The target is a YCII-related domain-containing protein from Gammaproteobacteria.

Target sequence: MPQYLITIFRSQGFDPARSVDAAMSQAIDVLNQEMIDAGIRIYVGGLMPPATARSIRCGDDGTITPATGTYLATNEYIDGLWVIEAADADVAEAWGRKAALACRASVEVRPFYI

Starting binder sequence: SREGFSPETVEAYEAEFRELYLRAMDNALDLMDKADALGEAGADPEFVAELAKGALQAYIERLKEIDEELEEKYFGRN

Predicted structure:
């Protein structure tokens, strides 16, 4: 069965202690249990704050440049992910929409190579 | 917190939260699907965006209600 990456994004300034209430935590727990019950959850993981990231940029000249922080310096950063099985992209997108509601966050759903 | 309550009480809370939450989520997705269908049928994009915003707001408010009601019911808070 095809596999899909679901990533959730947060905006800079997001503070889990202030922004993640009990209802959101419970909603995420319910979604995780729904995925388990459907037999489609391969992996789930939350990520540490973006300041803990280390980036390694490979230049066109072959130079390897390390940096602190996320690779793309944008307003949004990846905060967590699922890897799921789904029969097709429409099924995966349906899971992605549920993840966006549970997390109150923007989500990207992208297939893995076979 | 859930310390000081029986496993049975916590389990009942979680089961009822799951039931109410899944219903709230399904309702929000259904309303968003209806908004998308209107957009596909040629409705004004601003109107479609307003409907989707309304569905999200109703979902957020419903979750707040569920949280407050179940916390009081099972744990006596608020």
């Amino acid at each position: 069965m095809p596999q899909y990456l679901i990533t959730i994004f947060r905006s800079q300034g997001f503070d889990p202690a202030r922004s993640v209430d009990a209802a959101m935590s419970q909603a995420i727990d319910v979604l995780n249990q729904e995925m388990i019950d459907a037999g489609i959850r391969i992996y789930v993981g939350g990520l540490m704050p973006p300041a803990t990231a280390r980036s390694i940029r490979c230049g066109d000249d072959g130079t390897i440049t390390p940096a602190t922080g996320t690779y793309l310096a944008t307003n949004e950063y990846i905060d967590g992910l699922w890897v799921i099985e789904a029969a097709d992209a429409d099924v995966a997108e349906a899971w992605g929409r549920k993840a966006a509601l549970a997390c109150r966050a923007s989500v990207e759903v992208r297939p893995f190579y076979i | 917190s859930r310390e000081g309550f029986s496993p049975e009480t916590v389990e009942a809370y979680e089961a009822e939260f799951r039931e109410l939450y899944l219903r709230a989520m399904d309702n929000a997705l259904d309303l968003m699907d209806k908004a998308d269908a209107l957009g596909e049928a040629g409705a004004d994009p601003e109107f479609v965006a307003e409907l989707a915003k309304g569905a999200l707001q109703a979902y957020i408010e419903r979750l707040k209600e569920i949280d407050e009601e179940l916390e009081e019911k099972y744990f006596g808070r608020n």

Every structure here is predicted, and every binding outcome is computed from those structures rather than measured.

Q: In round 1, what do Phe17Tyr, Met25Val, Ala43Val and Leu56Met do to the starting binder?

A: Computed binding goes down sharply, so the start remains the working design. On the first helix, Tyr17 keeps phenylalanine's contacts with target Gln26 and Val30, but the shorter Val25 only grazes target Lys98, which methionine rested against. Met56 leans more firmly on target Leu101, and loop position 43 stays off the interface. Binder Arg18 and Leu22 both lose target Glu34. No single substitution can be blamed.

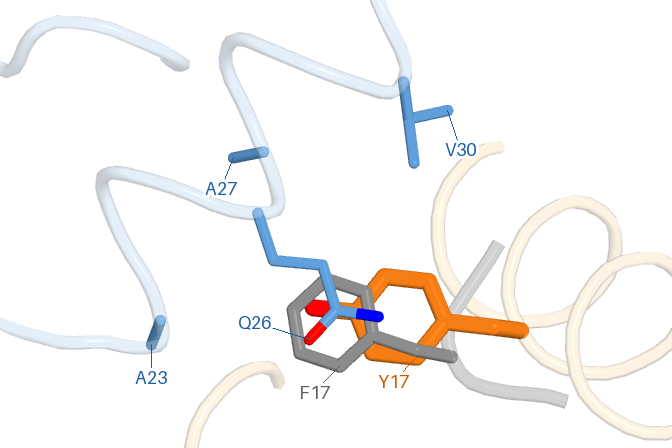
Phe17Tyr is shown with the old side chain gray, the new one orange, and target Ala23, Gln26, Ala27 and Val30 blue. Only one of the repeated predictions is pictured each time, with dashes for its possible hydrogen bonds; the description keeps to bonds found in a majority of the models.

Q: Round 2 combines Tyr13Phe, Leu22Tyr, Leu29Pro and Met32Val, all on the first helix. How does it fare?

A: It comes out far behind in the prediction and is dropped. No reliable binding arrangement emerges. The original residues lay along target Gln26, Val30, Glu34, Arg97, Lys98 and Leu101. Proline lacks the backbone NH that a helix needs, making Pro29 a plausible but unproven cause.

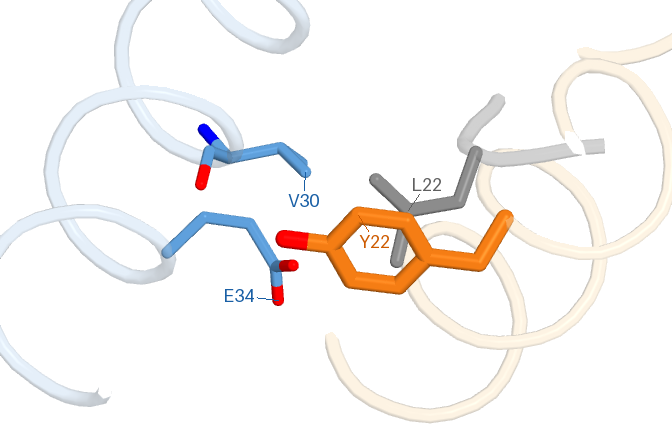
Leu22Tyr is shown by target Val30 and Glu34, with the variant laid onto the earlier pose.

Q: What does Asp67Asn, on the second helix, do in round 3?

A: Computed binding is essentially unchanged, and the working design stands. Asparagine sits against target Ala23 as the similarly shaped aspartate did, suggesting that the negative charge matters little here.

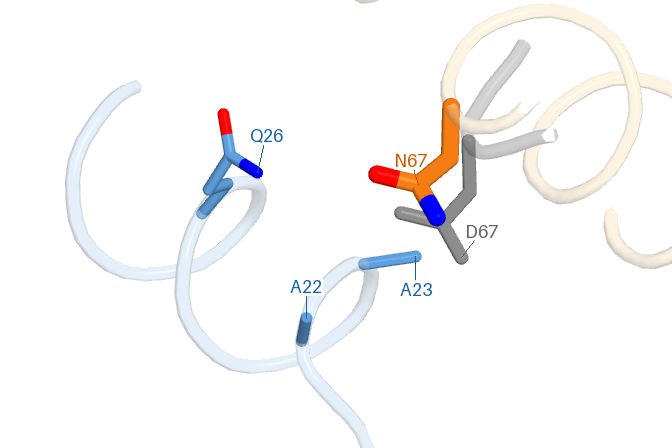
Asp67Asn is shown near target Ala22, Ala23 and Gln26.

Q: What follows from Gln57Glu in round 4?

A: It is predicted to be harmless, but brings no gain and is not kept. Neither side chain at this second-helix position holds a steady contact with the target. Binder Arg18 loses its salt bridge to target Glu34, so that pairing appears dispensable.

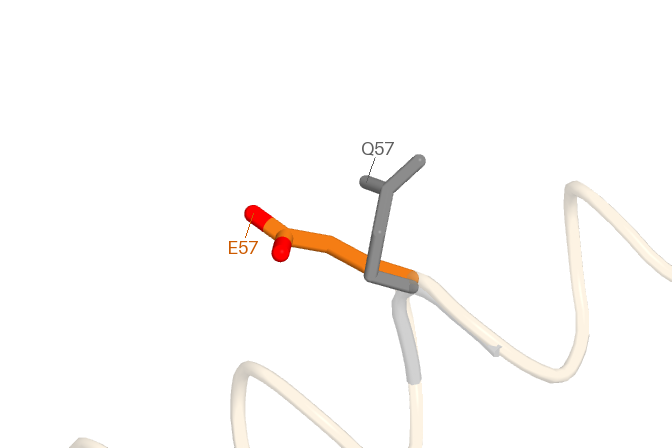
Gln57Glu is shown, with no target residue close enough to draw.

Q: Round 5 tries Leu29Tyr alone. What happens?

A: The predicted effect is strongly negative, and leucine stays. Leu29 nestles against target Arg97, Lys98 and Leu101, where the hydrocarbon stems of the charged residues can extend a greasy patch. With tyrosine, no dependable complex is predicted. Its long, rigid ring and polar tip probably fit this spot poorly.

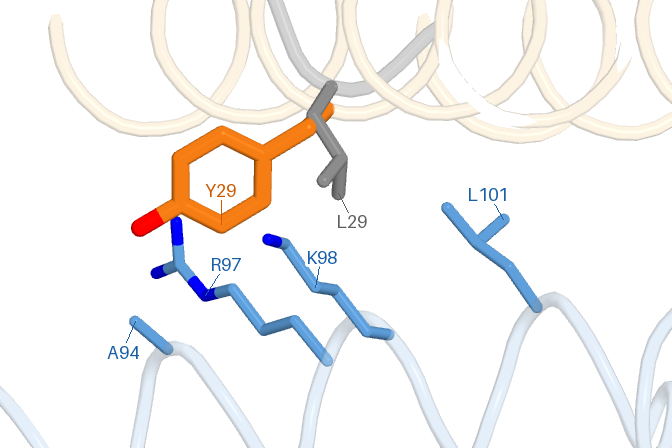
Leu29Tyr is shown beside target Ala94, Arg97, Lys98 and Leu101.

Q: How does Phe17Leu perform in round 6?

A: It comes out ahead in the prediction and becomes the working design. Leu17 keeps target Gln26 but gives up Val30. Binder Tyr21 now rests against Gln26 and hydrogen-bonds to it, while binder Met25 gains target Ala27 and leaves Lys98. Binder Tyr59 loses its hydrogen bond to the backbone of target Leu101. The smaller side chain may let the helix settle more favorably.

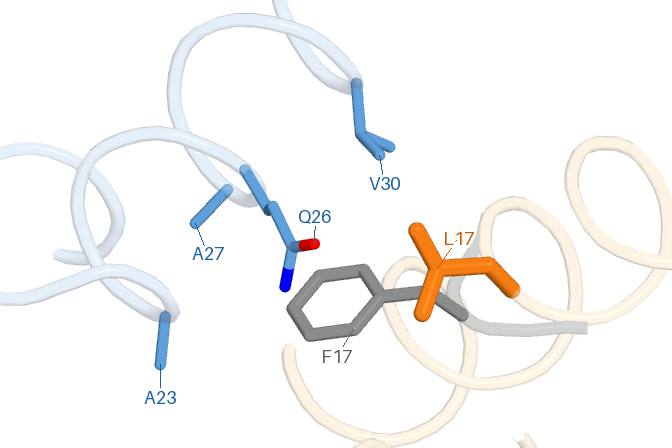
Phe17Leu is shown with target Ala23, Gln26, Ala27 and Val30.

Q: Round 7 adds Met25Arg, Met32Leu, Ala52Lys and Asp67Asn. What is the result?

A: Computed binding goes up, and all four join Leu17 in the working design. Where Met25 lay against target Ala27 and Leu101, Arg25 forms a salt bridge with target Glu34 and lies along Lys98 and Leu101, despite sharing the lysine's charge. Arginine's long stem and charged tip suit such a mixed surface.

Leu32 touches target Leu101 more lightly than methionine did, Lys52 has no lasting contact, and Asn67 gives up a hydrogen bond to target Gln26. Binder Lys64 gains a salt bridge to target Asp21, while binder Arg18 loses target Val30 and Glu34, and binder Tyr21 loses its hydrogen bond. The new salt bridges may explain the gain, but the credit belongs to the whole set.

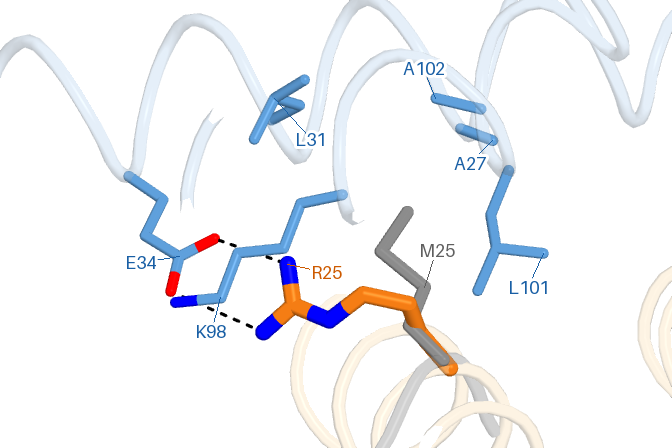
Met25Arg is shown among target residues including Glu34, Lys98 and Leu101.

Q: What do Leu17Trp, Arg25Ala, Leu32Met and Ile60Phe do in round 8?

A: Together they are predicted to be very harmful, and none is kept. Trp17 spreads beyond target Gln26 to Ala23, Ala27 and Val30, but Ala25 cannot reach target Glu34 and only brushes Leu101. Met32 remains marginal, and Phe60 meets target Arg104 as isoleucine did. Binder Tyr13 and Tyr59 gain hydrogen bonds, while the salt bridge from binder Lys64 disappears. The added contacts apparently fail to offset the lost ones.

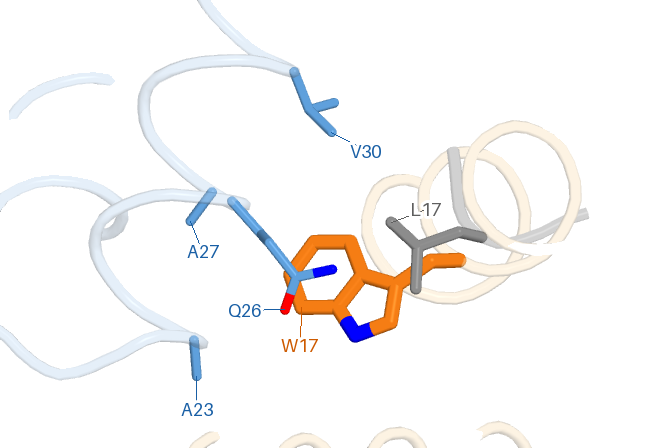
Leu17Trp is shown beside target Ala23, Gln26, Ala27 and Val30.

Q: Does Arg2Tyr change anything in round 9?

A: The predicted effect is neutral, and the working design keeps arginine. Position 2 lies in a loop where neither residue engages the target steadily, which probably explains the tolerance.

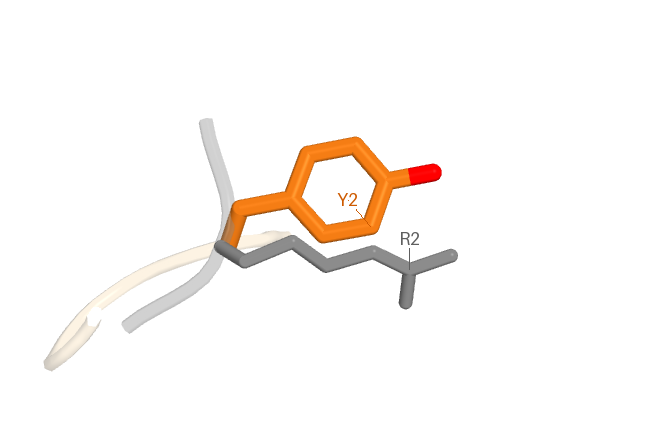
Arg2Tyr is shown, with no target residue in drawing range.

Q: Round 10 makes Tyr21Ile on the first helix. How does it compare?

A: This substitution is predicted to be harmful, so tyrosine stays. Isoleucine still meets target Gln26, Ala27 and Val30, and binder Tyr13 and Asn67 even gain hydrogen bonds to Gln26. The contacts alone do not explain the decline. A broad aromatic ring may cover this stretch better than a short, branched side chain.

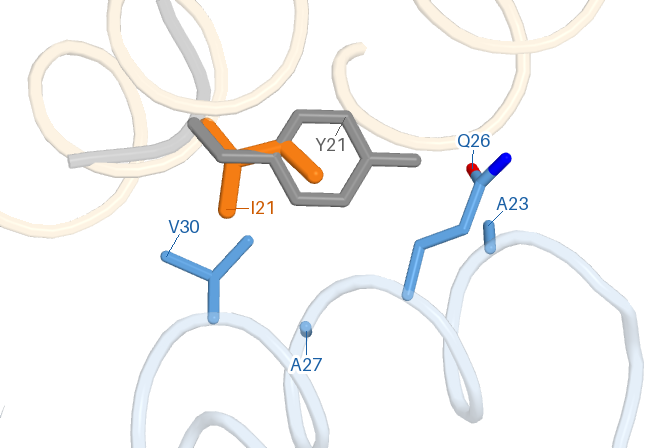
Tyr21Ile is shown with target Ala23, Gln26, Ala27 and Val30.

Q: What comes of Leu17Tyr, Tyr21Ala, Ala28Tyr and Tyr59Trp in round 11?

A: Computed binding goes down steeply, and the set is discarded. The binder finds no convincing placement. Ala21 removes the ring that covered target Gln26, Ala27 and Val30, while the other substitutions add bulk beside target Gln26 and Leu101. A gap in one place and crowding in others could both contribute.

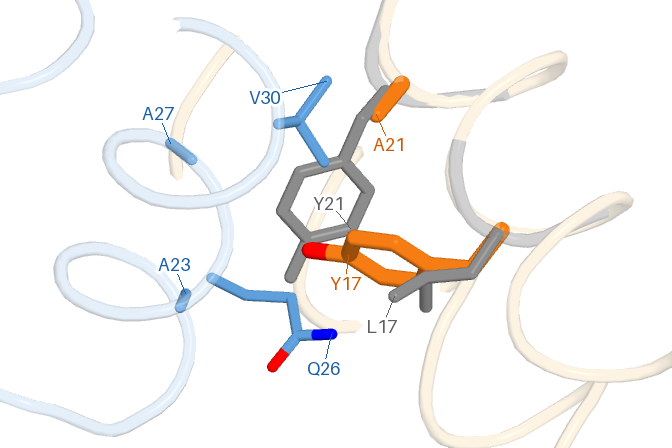
Tyr21Ala and Leu17Tyr are shown by target Ala23, Gln26, Ala27 and Val30, with the variant laid onto the earlier pose.

Q: In round 12, what does reversing a charge with Glu72Lys do?

A: The variant comes out level in the prediction and is not adopted. Neither residue, late in the second helix, makes a lasting target contact, so the charge likely has little to act on.

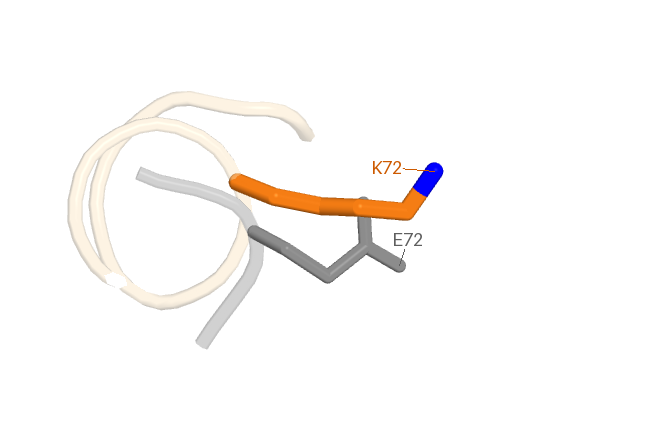
Glu72Lys is shown, with no target residue near enough to include.

Q: Round 13 brings Arg25Lys, Leu56Lys, Leu63Asn and Lys64Arg. What is their effect?

A: The predicted effect is heavily negative, leaving the working design as it was. No trustworthy complex is obtained. Positions 25 and 64 keep their positive charge, though altered geometry could disturb their salt bridges to target Glu34 and Asp21. Polar residues also replace the leucines beside target Leu101 and Ala23, which may weaken both the interface and the binder's fold.

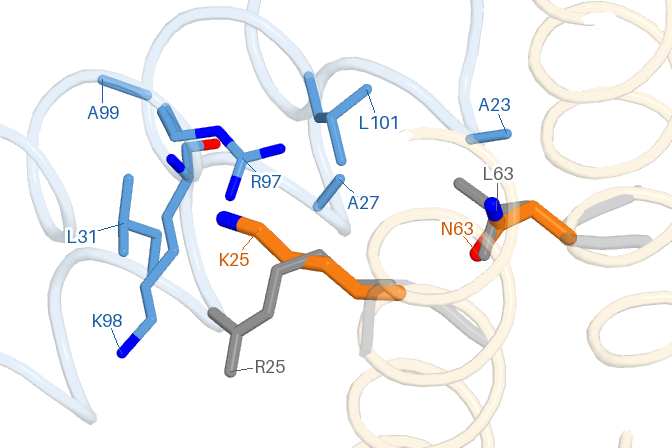
Arg25Lys and Leu63Asn are shown near target residues including Ala23, Lys98 and Leu101, with the variant laid onto the earlier pose.

Q: Round 14 tries Gln57Glu on the current working design. What happens in this setting?

A: Computed binding again holds steady, and glutamine is retained. As in round 4, neither residue has a stable partner on the target.

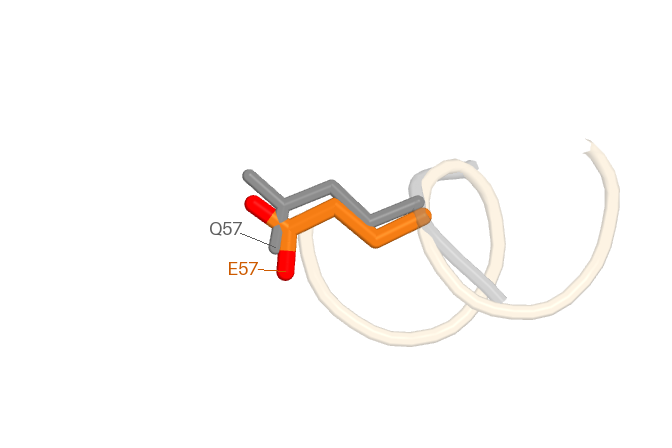
Gln57Glu is shown, with no target residue close enough to appear.

Q: How do Leu17Thr, Tyr21Phe, Leu29Glu and Asn67Val fare in round 15?

A: They come out far behind in the prediction and are set aside, with no credible bound arrangement. Leu17 and Tyr21 had both rested on target Gln26, while Asn67 only skimmed target Ala22 and Ala23. Glu29 might seem a partner for target Arg97, but it also puts a charge against target Leu101. Losing Leu29 is a reasonable suspect given round 5, though this set does not isolate it.

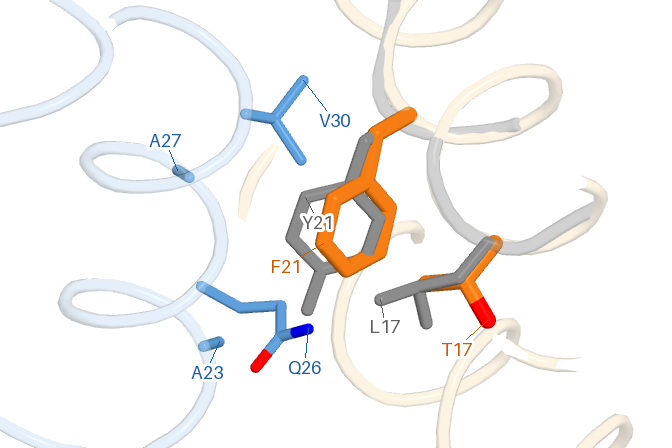
Tyr21Phe and Leu17Thr are shown by target Ala23, Gln26, Ala27 and Val30, with the variant laid onto the earlier pose.

Q: What do Ala28Glu, Leu29Lys, Asp33Ser and Leu56His yield in round 16?

A: The combination is predicted to be severely harmful and is not carried forward. Its placement on the target is too uncertain to read. Three nonpolar residues around target Leu101 turn polar or charged, and Ser33 removes the acid that paired with target Arg97. Lys29 could also repel that arginine.

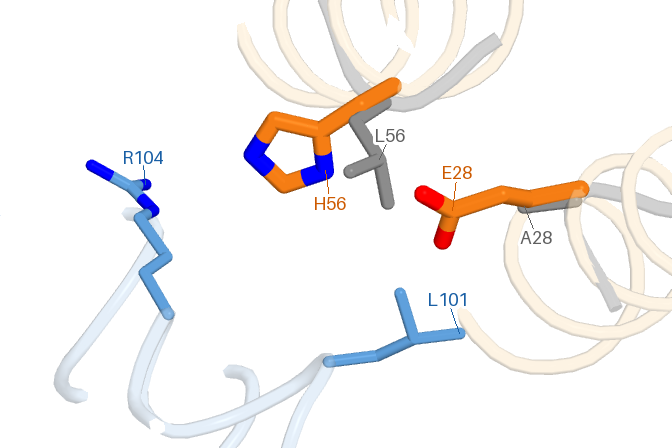
Leu56His and Ala28Glu are shown near target Leu101 and Arg104, with the variant laid onto the earlier pose.

Q: Round 17 combines Arg18Glu, Ile60Tyr, Leu63Ile and Lys64Tyr. Where does it land?

A: Computed binding goes down, and the working design is retained. Glu18 exchanges arginine's salt bridge with target Asp37 for a hydrogen bond to Gln26 and contact with Val30. Tyr60 still rests on target Arg104, Ile63 loosens against target Ala23, and Tyr64 cannot replace lysine's salt bridge to target Asp21. Binder Leu17 and Leu29 gain neighbors, while binder Tyr21 leaves target Gln26. The lost charge pairs may outweigh the gains.

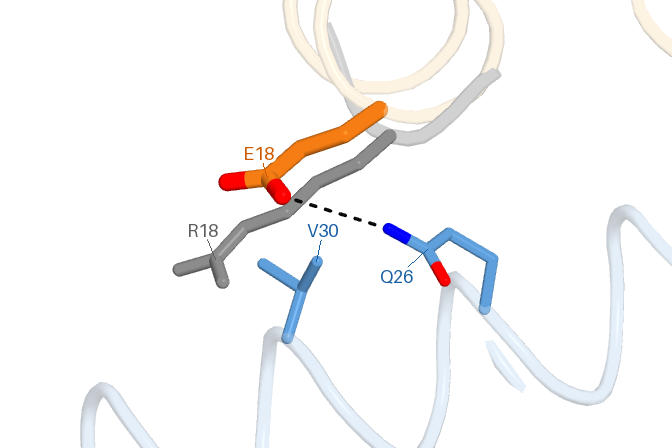
Arg18Glu is shown with target Gln26 and Val30, with the old binder laid onto the new pose.

The best design overall comes from round 7 and carries Phe17Leu, Met25Arg, Met32Leu, Ala52Lys and Asp67Asn. It comes out far ahead of the start in the prediction, with a confidently modelled interface.

Final binder sequence: SREGFSPETVEAYEAELRELYLRARDNALDLLDKADALGEAGADPEFVAELKKGALQAYIERLKEINEELEEKYFGRN

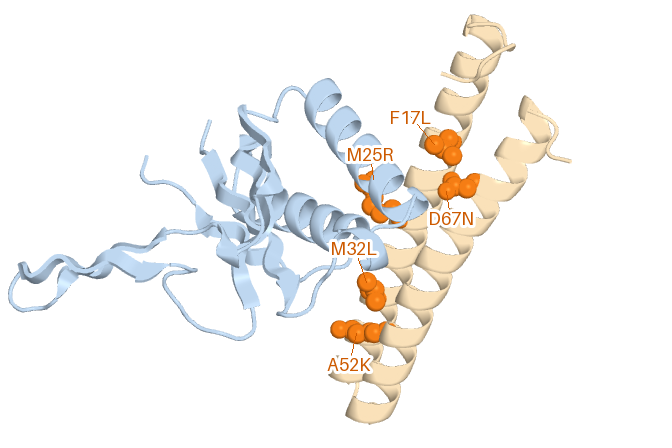
The final complex is shown with the target pale blue, the binder pale orange, and side chains that differ from the start as orange spheres.

For this target, the predictions favor a helical face with a largely nonpolar center and matching charges around it. Single substitutions give the firmest guidance: leucine over phenylalanine at binder position 17 beside target Gln26, tyrosine over isoleucine at 21 across target Gln26, Ala27 and Val30, and leucine over tyrosine at 29 against target Arg97 and Leu101. Binder Leu22, Tyr59, Ile60 and Leu63 add hydrophobic cover for target Val30, Leu101, Arg104 and Ala23, respectively.

The favored design also sets positive binder residues Arg18, Arg25 and Lys64 opposite target Asp37, Glu34 and Asp21, and binder Asp33 opposite target Arg97, although none of these positions was changed alone. Binder positions 2, 57, 67 and 72 tolerate the substitutions tried. The predictions argue against replacing Leu29 and, less directly, against large rings at 17, short side chains at 21 or 25, added charges around target Leu101, and giving up the salt bridges of the best design.